# A helical minibinder against a MarR-type domain

The starting design was a 79-residue minibinder that rested its first two helices on an HTH MarR-type domain-containing protein from Actinomycetota.

Target sequence: MGDEADSEPDQRVFLLLQQAAHRLRIWADRRCVDLAGVTTAQTGALFALHDRPMSTQRELAAALGQRESAVTAMVRRLLDADLVSRHPSPDDHRAHLLALTPAGTAALNLVRPMVAEFNTMLKRVLGADGPASLAAALRTLRDTDEFR

Starting binder sequence: GKEKITFDEFVDVLGDFLEKNGDKLSKEEKQQILAEGAKFFEKNGEIVSIEELAKFLKEKLKNIDEDLLEEFIEMFKNA

The predicted pose of the binder on its target:
Amino acid sequence: MGDEADSEPDQRVFLLLQQAAHRLRIWADRRCVDLAGVTTAQTGALFALHDRPMSTQRELAAALGQRESAVTAMVRRLLDADLVSRHPSPDDHRAHLLALTPAGTAALNLVRPMVAEFNTMLKRVLGADGPASLAAALRTLRDTDEFR
Amino acid sequence: GKEKITFDEFVDVLGDFLEKNGDKLSKEEKQQILAEGAKFFEKNGEIVSIEELAKFLKEKLKNIDEDLLEEFIEMFKNA
């Protein structure tokens, strides 16, 4: 830290990551809601169920990096909207498994333009190589052992 | 002109409609359109009569702005 007297606020990577993620989430939520009537959190749950059909709520929460209690209200709303269905487990009649309905699968298809639009906007804002450079840096931060 | 529509075509038209009009509907209304459409196809098969689908949607979606619903119906009649 040889430059403390000259530091700029934008040199605070942790704060900038939080601020940027918040801004992007707000934009993405608006677009997902406009395109398909689902938030980005709900979209994430639908993708997780697409990738692992027939998951318990605990397994879904784990896939989202969240505690089971944190997803309860969201799962309830997805069930009420008929985007997800609940089934008894054939291996344990007391357990329930979540799955996409045809409407849930279609909701994922409706949000795909948001993904394309987001990627296009990132290139415009950061330049042609900016998204790749940012992704590489973020993967390094995610995968490093330095912050254990 | 067109007399029948597949579920994939219904979803494509819905996507175009929501891209144009999504800010005019609540998220619950968007979910409802998708869910009711999907239910109709599950009951009646992958390819359905456009006229029967339109009648069903008008019956099930009475809570949605009539002009918006009619615009959506016209879009899949002309798709």
């Amino acid at each position: 830290m040889g430059d403390e007297a000259d530091s700029e606020p934008d040199q605070r990577v942790f704060l900038l990551l939080q601020q940027a993620a918040h801004r992007l989430r707000i934009w993405a939520d608006r677009r997902c809601v406009d395109l398909a009537g689902v938030t980005t959190a709900q979209t994430g749950a639908l993708f997780a169920l697409h990738d692992r059909p027939m998951s318990t709520q605990r397994e879904l929460a784990a896939a989202l990096g969240q505690r089971e209690s944190a997803v309860t209200a969201m799962v309830r709303r997805l069930l009420d909207a008929d985007l997800v269905s609940r089934h008894p487990s054939p291996d344990d009649h007391r357990a329930h498994l979540l799955a996409l309905t045809p409407a849930g699968t279609a909701a994922l298809n409706l949000v795909r333009p948001m993904v394309a639009e987001f990627n296009t906007m990132l290139k415009r804002v950061l330049g042609a190589d900016g998204p790749a450079s940012l992704a590489a840096a973020l993967r390094t931060l995610r995968d490093t052992d330095e912050f254990r | 002109g067109k007399e029948k529509i597949t579920f994939d075509e219904f979803v494509d038209v819905l996507g175009d409609f929501l891209e144009k009009n999504g800010d005019k509907l609540s998220k619950e209304e968007k979910q409802q359109i998708l869910a009711e459409g999907a239910k109709f196809f599950e009951k009646n098969g992958e390819i359905v009569s456009i006229e029967e689908l339109a009648k069903f949607l008008k019956e099930k979606l009475k809570n949605i702005d009539e002009d918006l619903l009619e615009e959506f119906i016209e879009m899949f009649k002309n798709a």

Binder helix 1 lay against target Leu35, Ala106 and Leu110. Helix 2 ran from target Val33, Asp34 and the Gly37 loop across to the helix bearing target Pro102, Ala103 and Ala107. All structures and outcomes described here were computed, and none was checked by experiment. Each mutant carried substitutions in the binder and was compared with the incumbent, the best design up to that point.

## The two contacting helices

The first mutant changed Phe7, which rested on target Ala106, to Met, and Asp23, which grazed target Asp34, to Leu. It was predicted to underperform the incumbent, here the starting design. No reliable binding arrangement emerged. Flexible methionine may have been a poor substitute for a rigid ring, although the substitutions could not be separated.

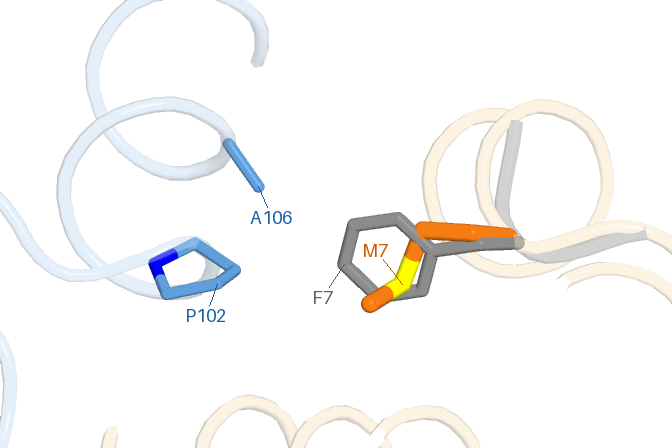
Phe7 to Met, superimposed on the earlier pose near target Pro102 and Ala106, with the old side chain gray, the new one orange and target residues blue. In every panel, a dashed line is a polar contact in that particular model; the text counts only contacts that most of the models share.

At the same helix 1 positions, Phe7 to Ile was paired with Asp23 to His. The mutant's computed affinity was lower than the incumbent's. Its placement was again uncertain, consistent with a preference for an aromatic residue at position 7.

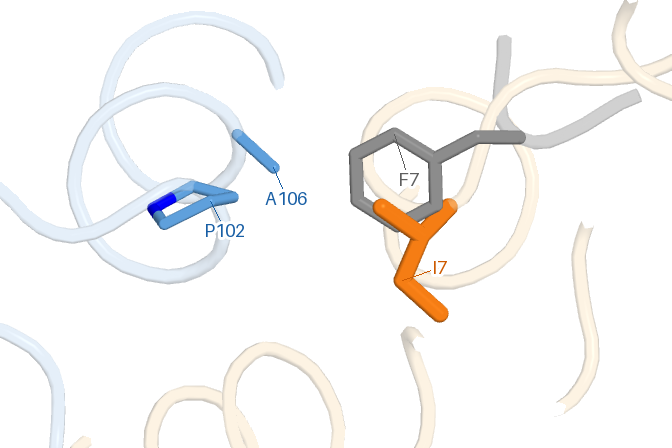
Phe7 to Ile, superimposed on the earlier pose near target Pro102 and Ala106.

Asp23 to Asn was then combined with Lys30 to Leu and Gln31 to Leu. In helix 2, Lys30 had hydrogen-bonded to the backbone of target Val33, and Gln31 to that of target Gly37. Following these substitutions, the target was expected to be bound less well, and the model settled on no definite complex. Leucine side chains cannot form hydrogen bonds, so exposed target backbone probably lost its partners.

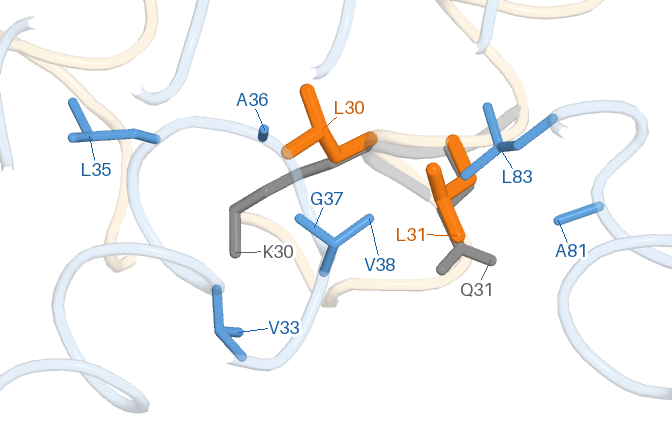
Lys30 to Leu and Gln31 to Leu, superimposed on the earlier pose near target Val33, Gly37 and Ala81.

The next mutant carried Leu14 to Tyr, Asp23 to Arg and Leu34 to Pro. Leu14 had only brushed target Leu110, whereas Leu34 sat against target Ala103, Ala106, Ala107 and Leu110. So altered, the binder was predicted to bind less strongly. It could not be placed reliably, plausibly because proline disrupted helix 2 at a central hydrophobic contact.

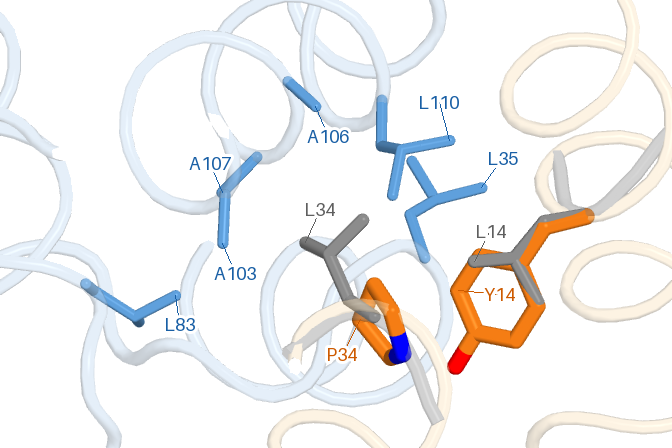
Leu34 to Pro and Leu14 to Tyr, superimposed on the earlier pose near target Ala103, Ala106, Ala107 and Leu110.

## The surface around target Leu35 and Leu110

Leu18 to Phe in helix 1 accompanied Ala35 to Val in helix 2. Leu18 had skimmed target Asp34 and Leu35, and Ala35 had skimmed target Ala81, Asp82 and Ala103. This mutant was predicted to outperform the incumbent by a wide margin, and replaced it. Phe18 packed against target Leu35, Ala36 and Leu110, while Val35 made only light contact and binder Leu34 lost target Ala103. The ring probably filled hydrophobic space that leucine had left open, though valine may have contributed.

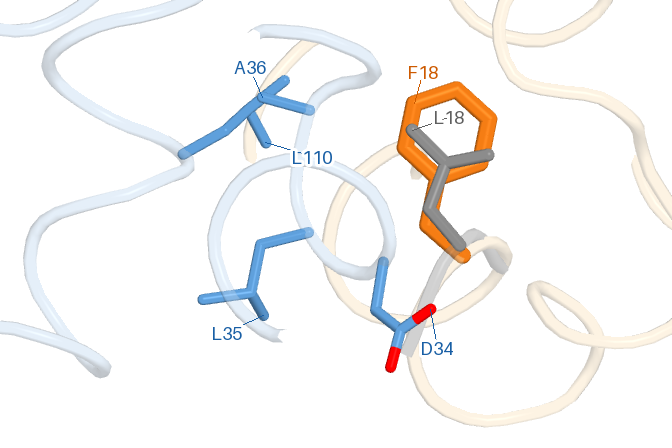
Leu18 to Phe beside target Asp34, Leu35, Ala36 and Leu110.

Lys30 to Tyr came with Gln32 to Lys and Glu59 to Phe. Only Lys30 had engaged the target steadily, through backbone hydrogen bonds and, in this incumbent, a salt bridge to target Asp34. The modelled affinity was much lower. No dependable complex was found, perhaps because a stiff ring could not follow lysine's path to the backbone.

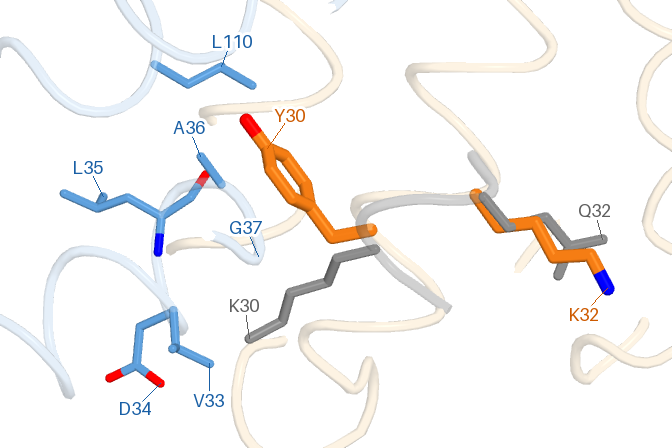
Lys30 to Tyr and Gln32 to Lys, superimposed on the earlier pose near target Val33, Asp34 and Gly37.

Phe18 to Glu altered the contact with target Leu35, Ala36 and Leu110, and Ala38 to Thr altered that with target Ala103. After these substitutions, the target was expected to be bound far less well. The binder's position became uncertain. Burying a carboxylate among nonpolar side chains is costly, making Glu18 the likelier cause.

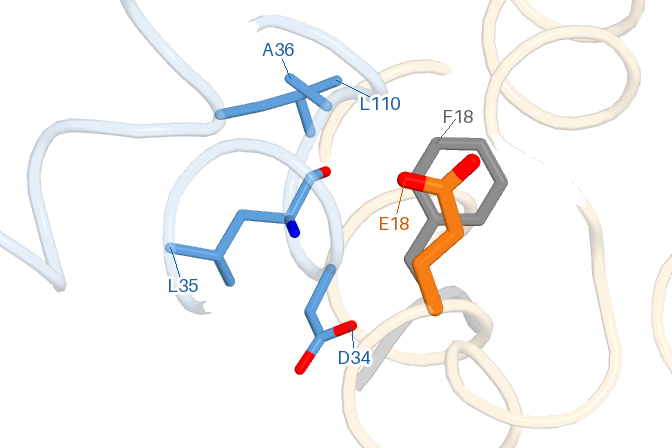
Phe18 to Glu beside target Asp34, Leu35, Ala36 and Leu110.

In helix 2, Lys27, which lay on target Val33 and Gly37, was changed to Ala, and Leu34, now on target Ala107 and Leu110, to Ile. With both substitutions, the binder was predicted to bind more strongly, and it became the incumbent. Ala27 still met target Gly37, and Ile34 reached target Ala36, Ala103 and Leu110. Binder Lys30 gained packing on target Ala36, and Val35 on target Ala103. A closer nonpolar fit apparently outweighed the loss of salt bridges from binder Lys30 and Lys39 to target Asp34 and Asp82, respectively.

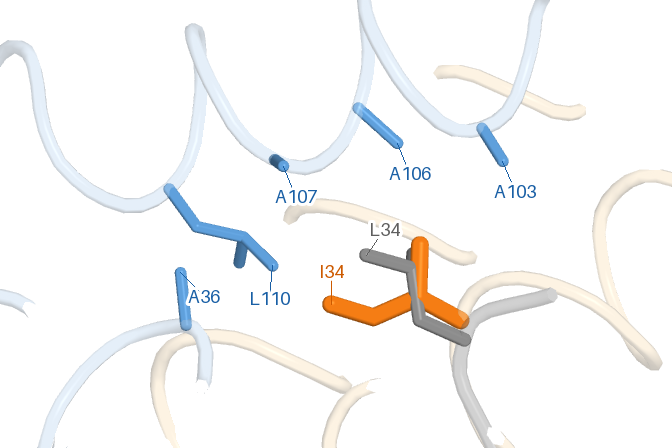
Leu34 to Ile among target Ala36, Ala103, Ala106, Ala107 and Leu110.

## The stretch from target Arg31 to Gly37 and its neighbours

Leu14, by now packed on target Leu110, was changed to Ile. Lys30, bonded to the target Val33 backbone and lying along target Asp34, Ala36 and Gly37, was changed to Gln. The mutant was predicted to underperform the incumbent. Gln30 still bonded to the backbone and Ile14 still met target Leu110, but binder Phe18 lost that leucine. Poorer hydrophobic packing or the missing positive charge could have been responsible.

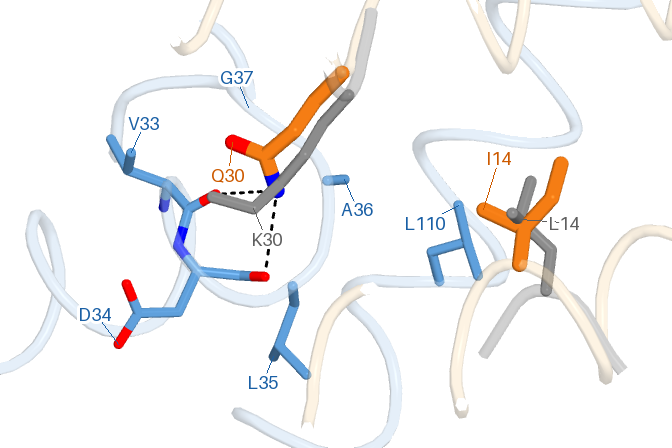
Lys30 to Gln and Leu14 to Ile beside target Val33, Asp34, Gly37 and Leu110.

Lys30 to Glu was paired with Glu19 to Gln, at a helix 1 position that formed a salt bridge with target Arg31. The computed affinity was lower than the incumbent's. Gln19 packed on target Leu35 without the bridge, and Glu30, despite bonding to the backbone of target Ala36 and Gly37, lay close to target Asp34. Lost attraction and added repulsion probably acted together.

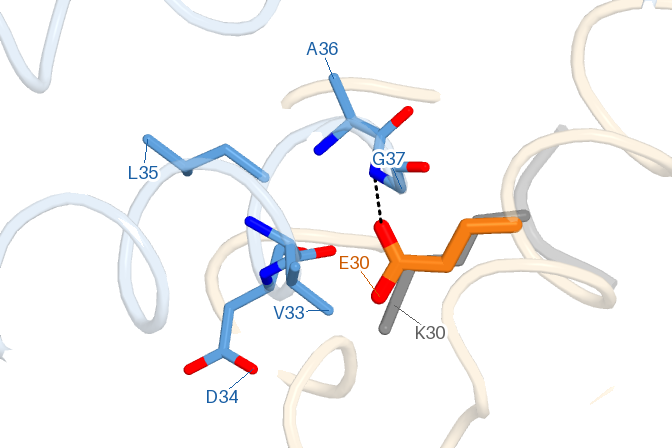
Lys30 to Glu beside target Val33, Asp34, Ala36 and Gly37.

Glu19 to Arg, again opposite target Arg31, was combined with Ile34 to Trp, opposite target Ala36, Ala103 and Leu110. Following these substitutions, much poorer binding was expected. The model offered no trustworthy arrangement. Arginine would repel the target's arginine, and tryptophan was probably too large for a site that accommodated leucine or isoleucine.

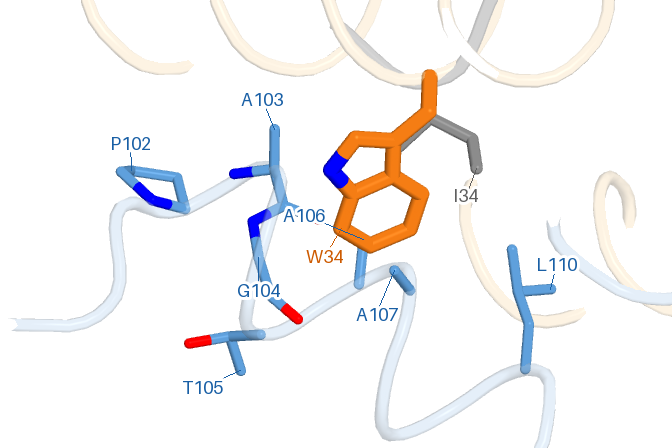
Ile34 to Trp, superimposed on the earlier pose near target Ala103, Ala106, Ala107 and Leu110.

Gly15, in faint contact with target Leu110, was changed to Ser, and Lys30, on the target's Val33 to Gly37 stretch, to Arg. So modified, the binder was predicted to bind much less strongly. Arg30 formed backbone hydrogen bonds and a salt bridge with target Asp34, but no longer packed on target Ala36 or Gly37. Positive charge alone thus seemed insufficient, although Ser15, still grazing target Leu110, may also have been unfavorable.

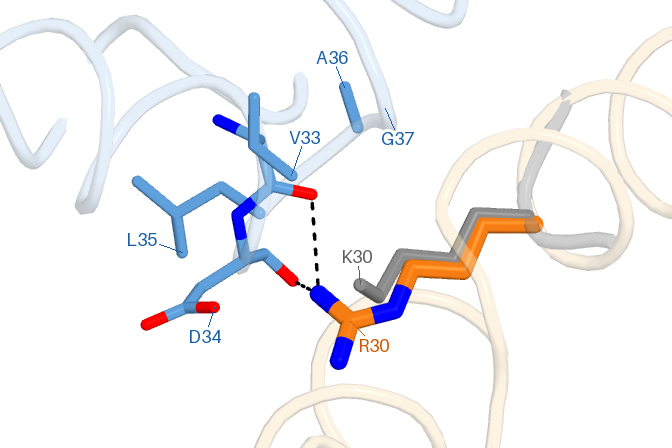
Lys30 to Arg beside target Val33, Asp34, Ala36 and Gly37.

Lys30 to Ser, on that same stretch, was joined by Ile34 to Leu, restoring the original residue facing target Ala103 and Leu110. This mutant was predicted to fall far short of the incumbent, and its placement was unresolved. Because earlier incumbents had tolerated Leu34, the likelier cause was serine's short reach.

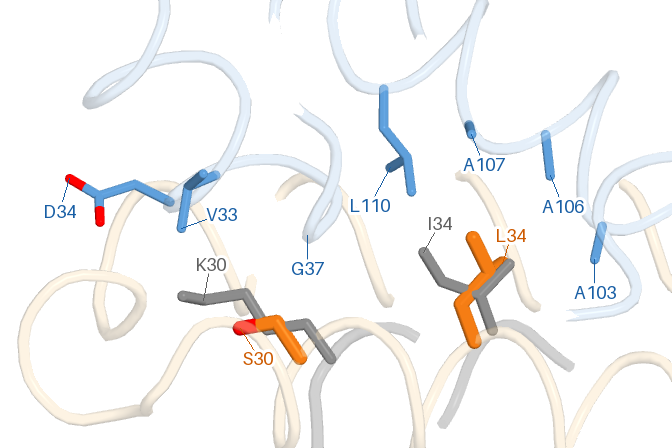
Ile34 to Leu and Lys30 to Ser near target Val33, Asp34, Ala103 and Leu110.

## The edge near target Asp82 and Ala103

Further along helix 2, Ala38 lay against target Pro102 and Ala103, and Lys39 brushed target Asp82. With Ala38 to Arg and Lys39 to Tyr, the modelled affinity was far lower. No convincing complex emerged. Together with the threonine mutant, this suggested that position 38 had little room beyond a methyl group.

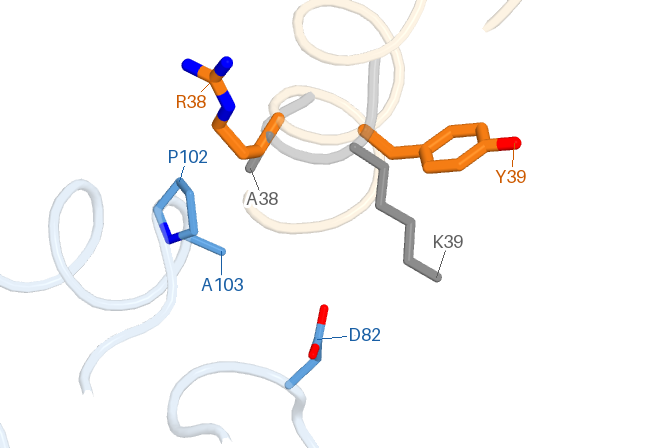
Ala38 to Arg and Lys39 to Tyr near target Asp82, Pro102 and Ala103.

Val35, which packed on target Ala103, was changed to Tyr, and Lys39, beside target Asp82, to Thr. After these substitutions, the target was expected to be bound far less well. Tyr35 met target Asp82 instead of Ala103, and Thr39 made no lasting contact. The ring was probably too bulky for valine's place, and a positive charge near the aspartate had also gone.

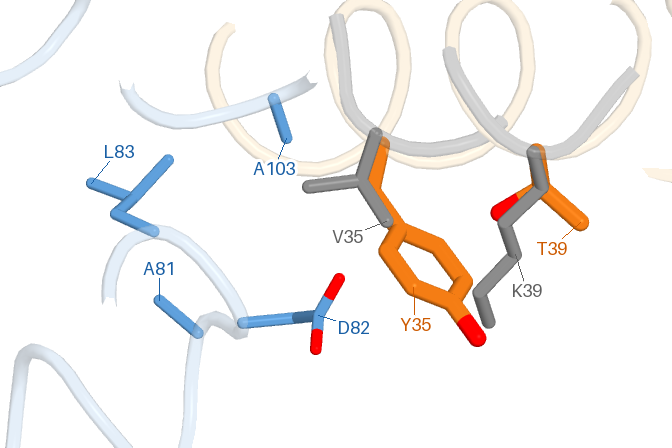
Val35 to Tyr and Lys39 to Thr near target Ala81, Asp82, Leu83 and Ala103.

## The periphery of the interface

Asp23 to Pro, Glu36 to Gln and Ile47 to Thr involved residues in helix 1, helix 2 and a strand, none in steady contact with the target. So edited, the binder was predicted to bind more strongly, and all these substitutions were carried forward. Only Pro23 gained a contact, packing on target Asp34. Removing a nearby negative charge may have helped, but earlier mutants had also removed it, alongside other changes, without benefit. Proline's compact, rigid shape may therefore have mattered, as may the other substitutions.

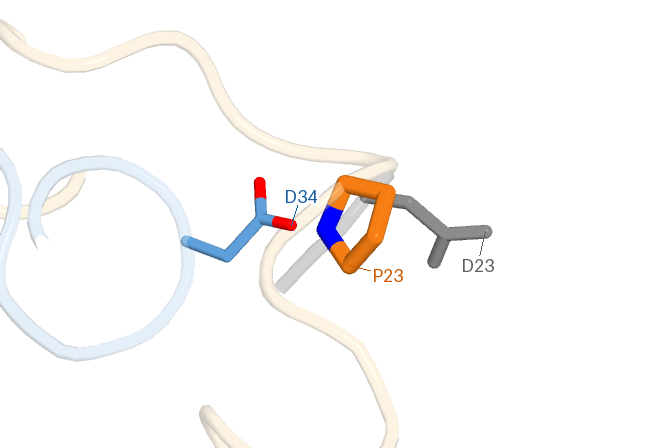
Asp23 to Pro beside target Asp34.

Phe7, now only skimming target Pro102 and Ala106, was changed to Ile, as was Val35, which packed on target Asp82 and Ala103. The mutant was predicted to underperform the incumbent severely. Ile7 made no steady contact, Ile35 touched the target only lightly, and binder Pro23 left target Asp34. The extra carbon at position 35 or the missing ring at position 7 may have shifted how the helices sat.

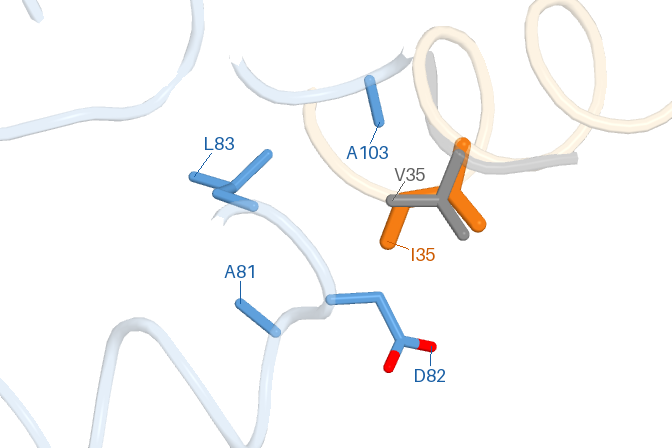
Val35 to Ile near target Ala81, Asp82, Leu83 and Ala103.

Gly1 to Ser and Asn63 to His, both in loops, were combined with Asp12 to Thr in helix 1. None of the original residues contacted the target consistently. The computed affinity was about the same, and the incumbent was retained. The new side chains also stayed clear of the target, which probably explained the indifference.

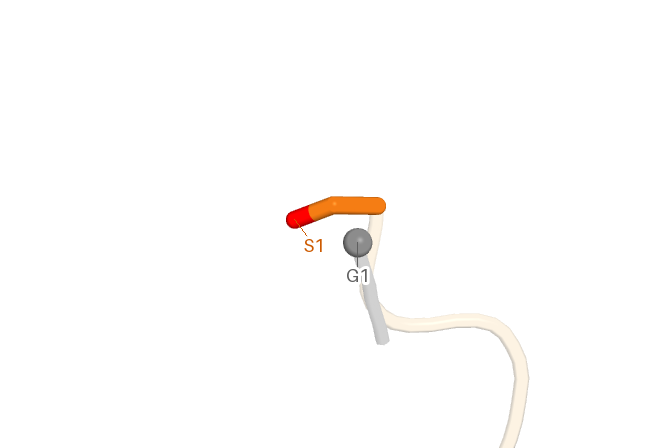
Gly1 to Ser, with no target residue near enough to be drawn.

Glu19 to Phe and Pro23 to Val replaced the partners of target Arg31 and Asp34, respectively. Following these substitutions, the target was expected to be bound less well. Neither new residue held a contact, and although binder Phe18 gained target Ala36, Ile34 lost target Ala107. The missing salt bridge was a plausible contributor, as in the other position 19 mutants.

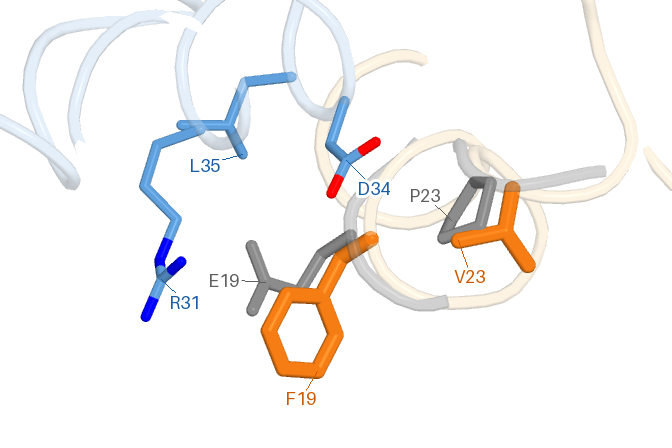
Glu19 to Phe and Pro23 to Val near target Arg31, Asp34 and Leu35.

## The interface as a whole

The best design carried Leu18 to Phe, Asp23 to Pro, Lys27 to Ala, Leu34 to Ile, Ala35 to Val, Glu36 to Gln and Ile47 to Thr. It was predicted to bind far better than the starting design, with a confidently modelled interface.

Final binder sequence: GKEKITFDEFVDVLGDFFEKNGPKLSAEEKQQIIVQGAKFFEKNGETVSIEELAKFLKEKLKNIDEDLLEEFIEMFKNA

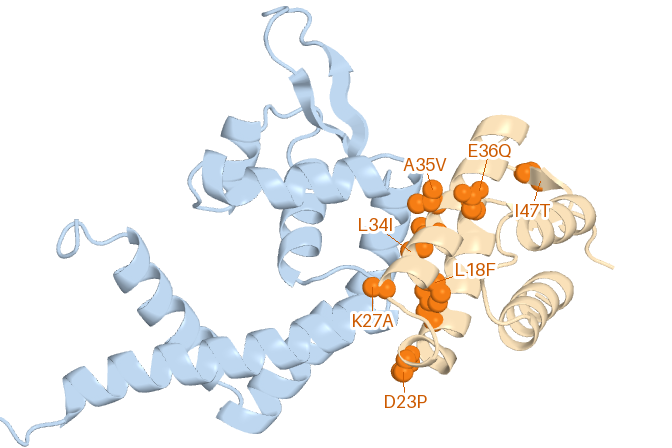
The final complex, with the target pale blue, the binder pale orange and side chains differing from the start shown as orange spheres.

Because substitutions were always made in groups, preferences at individual positions remained inferences. The predictions favored a closely fitted hydrophobic centre: aromatic Phe18 on target Leu35 and Leu110, Val11 on target Ala106 and Leu110, and branched Ile34 among target Ala36, Ala103, Ala107 and Leu110. Around it, they favored compact binder residues, with Val35 and Ala38 against target Ala103, Ala27 against target Gly37 and Pro23 against target Asp34. Phe7 appeared worth keeping despite its slight contact.

At the rim, the predictions favored binder Glu19 opposite target Arg31, Lys39 opposite target Asp82, and Lys30 and Gln31 bonded to the backbone of target Val33 and Gly37. No replacement tried for Lys30 appeared in an improved design. The predictions argued against charge at binder position 18, proline or tryptophan at 34, anything larger than valine at 35 or alanine at 38, and like charges facing target Arg31 or Asp34.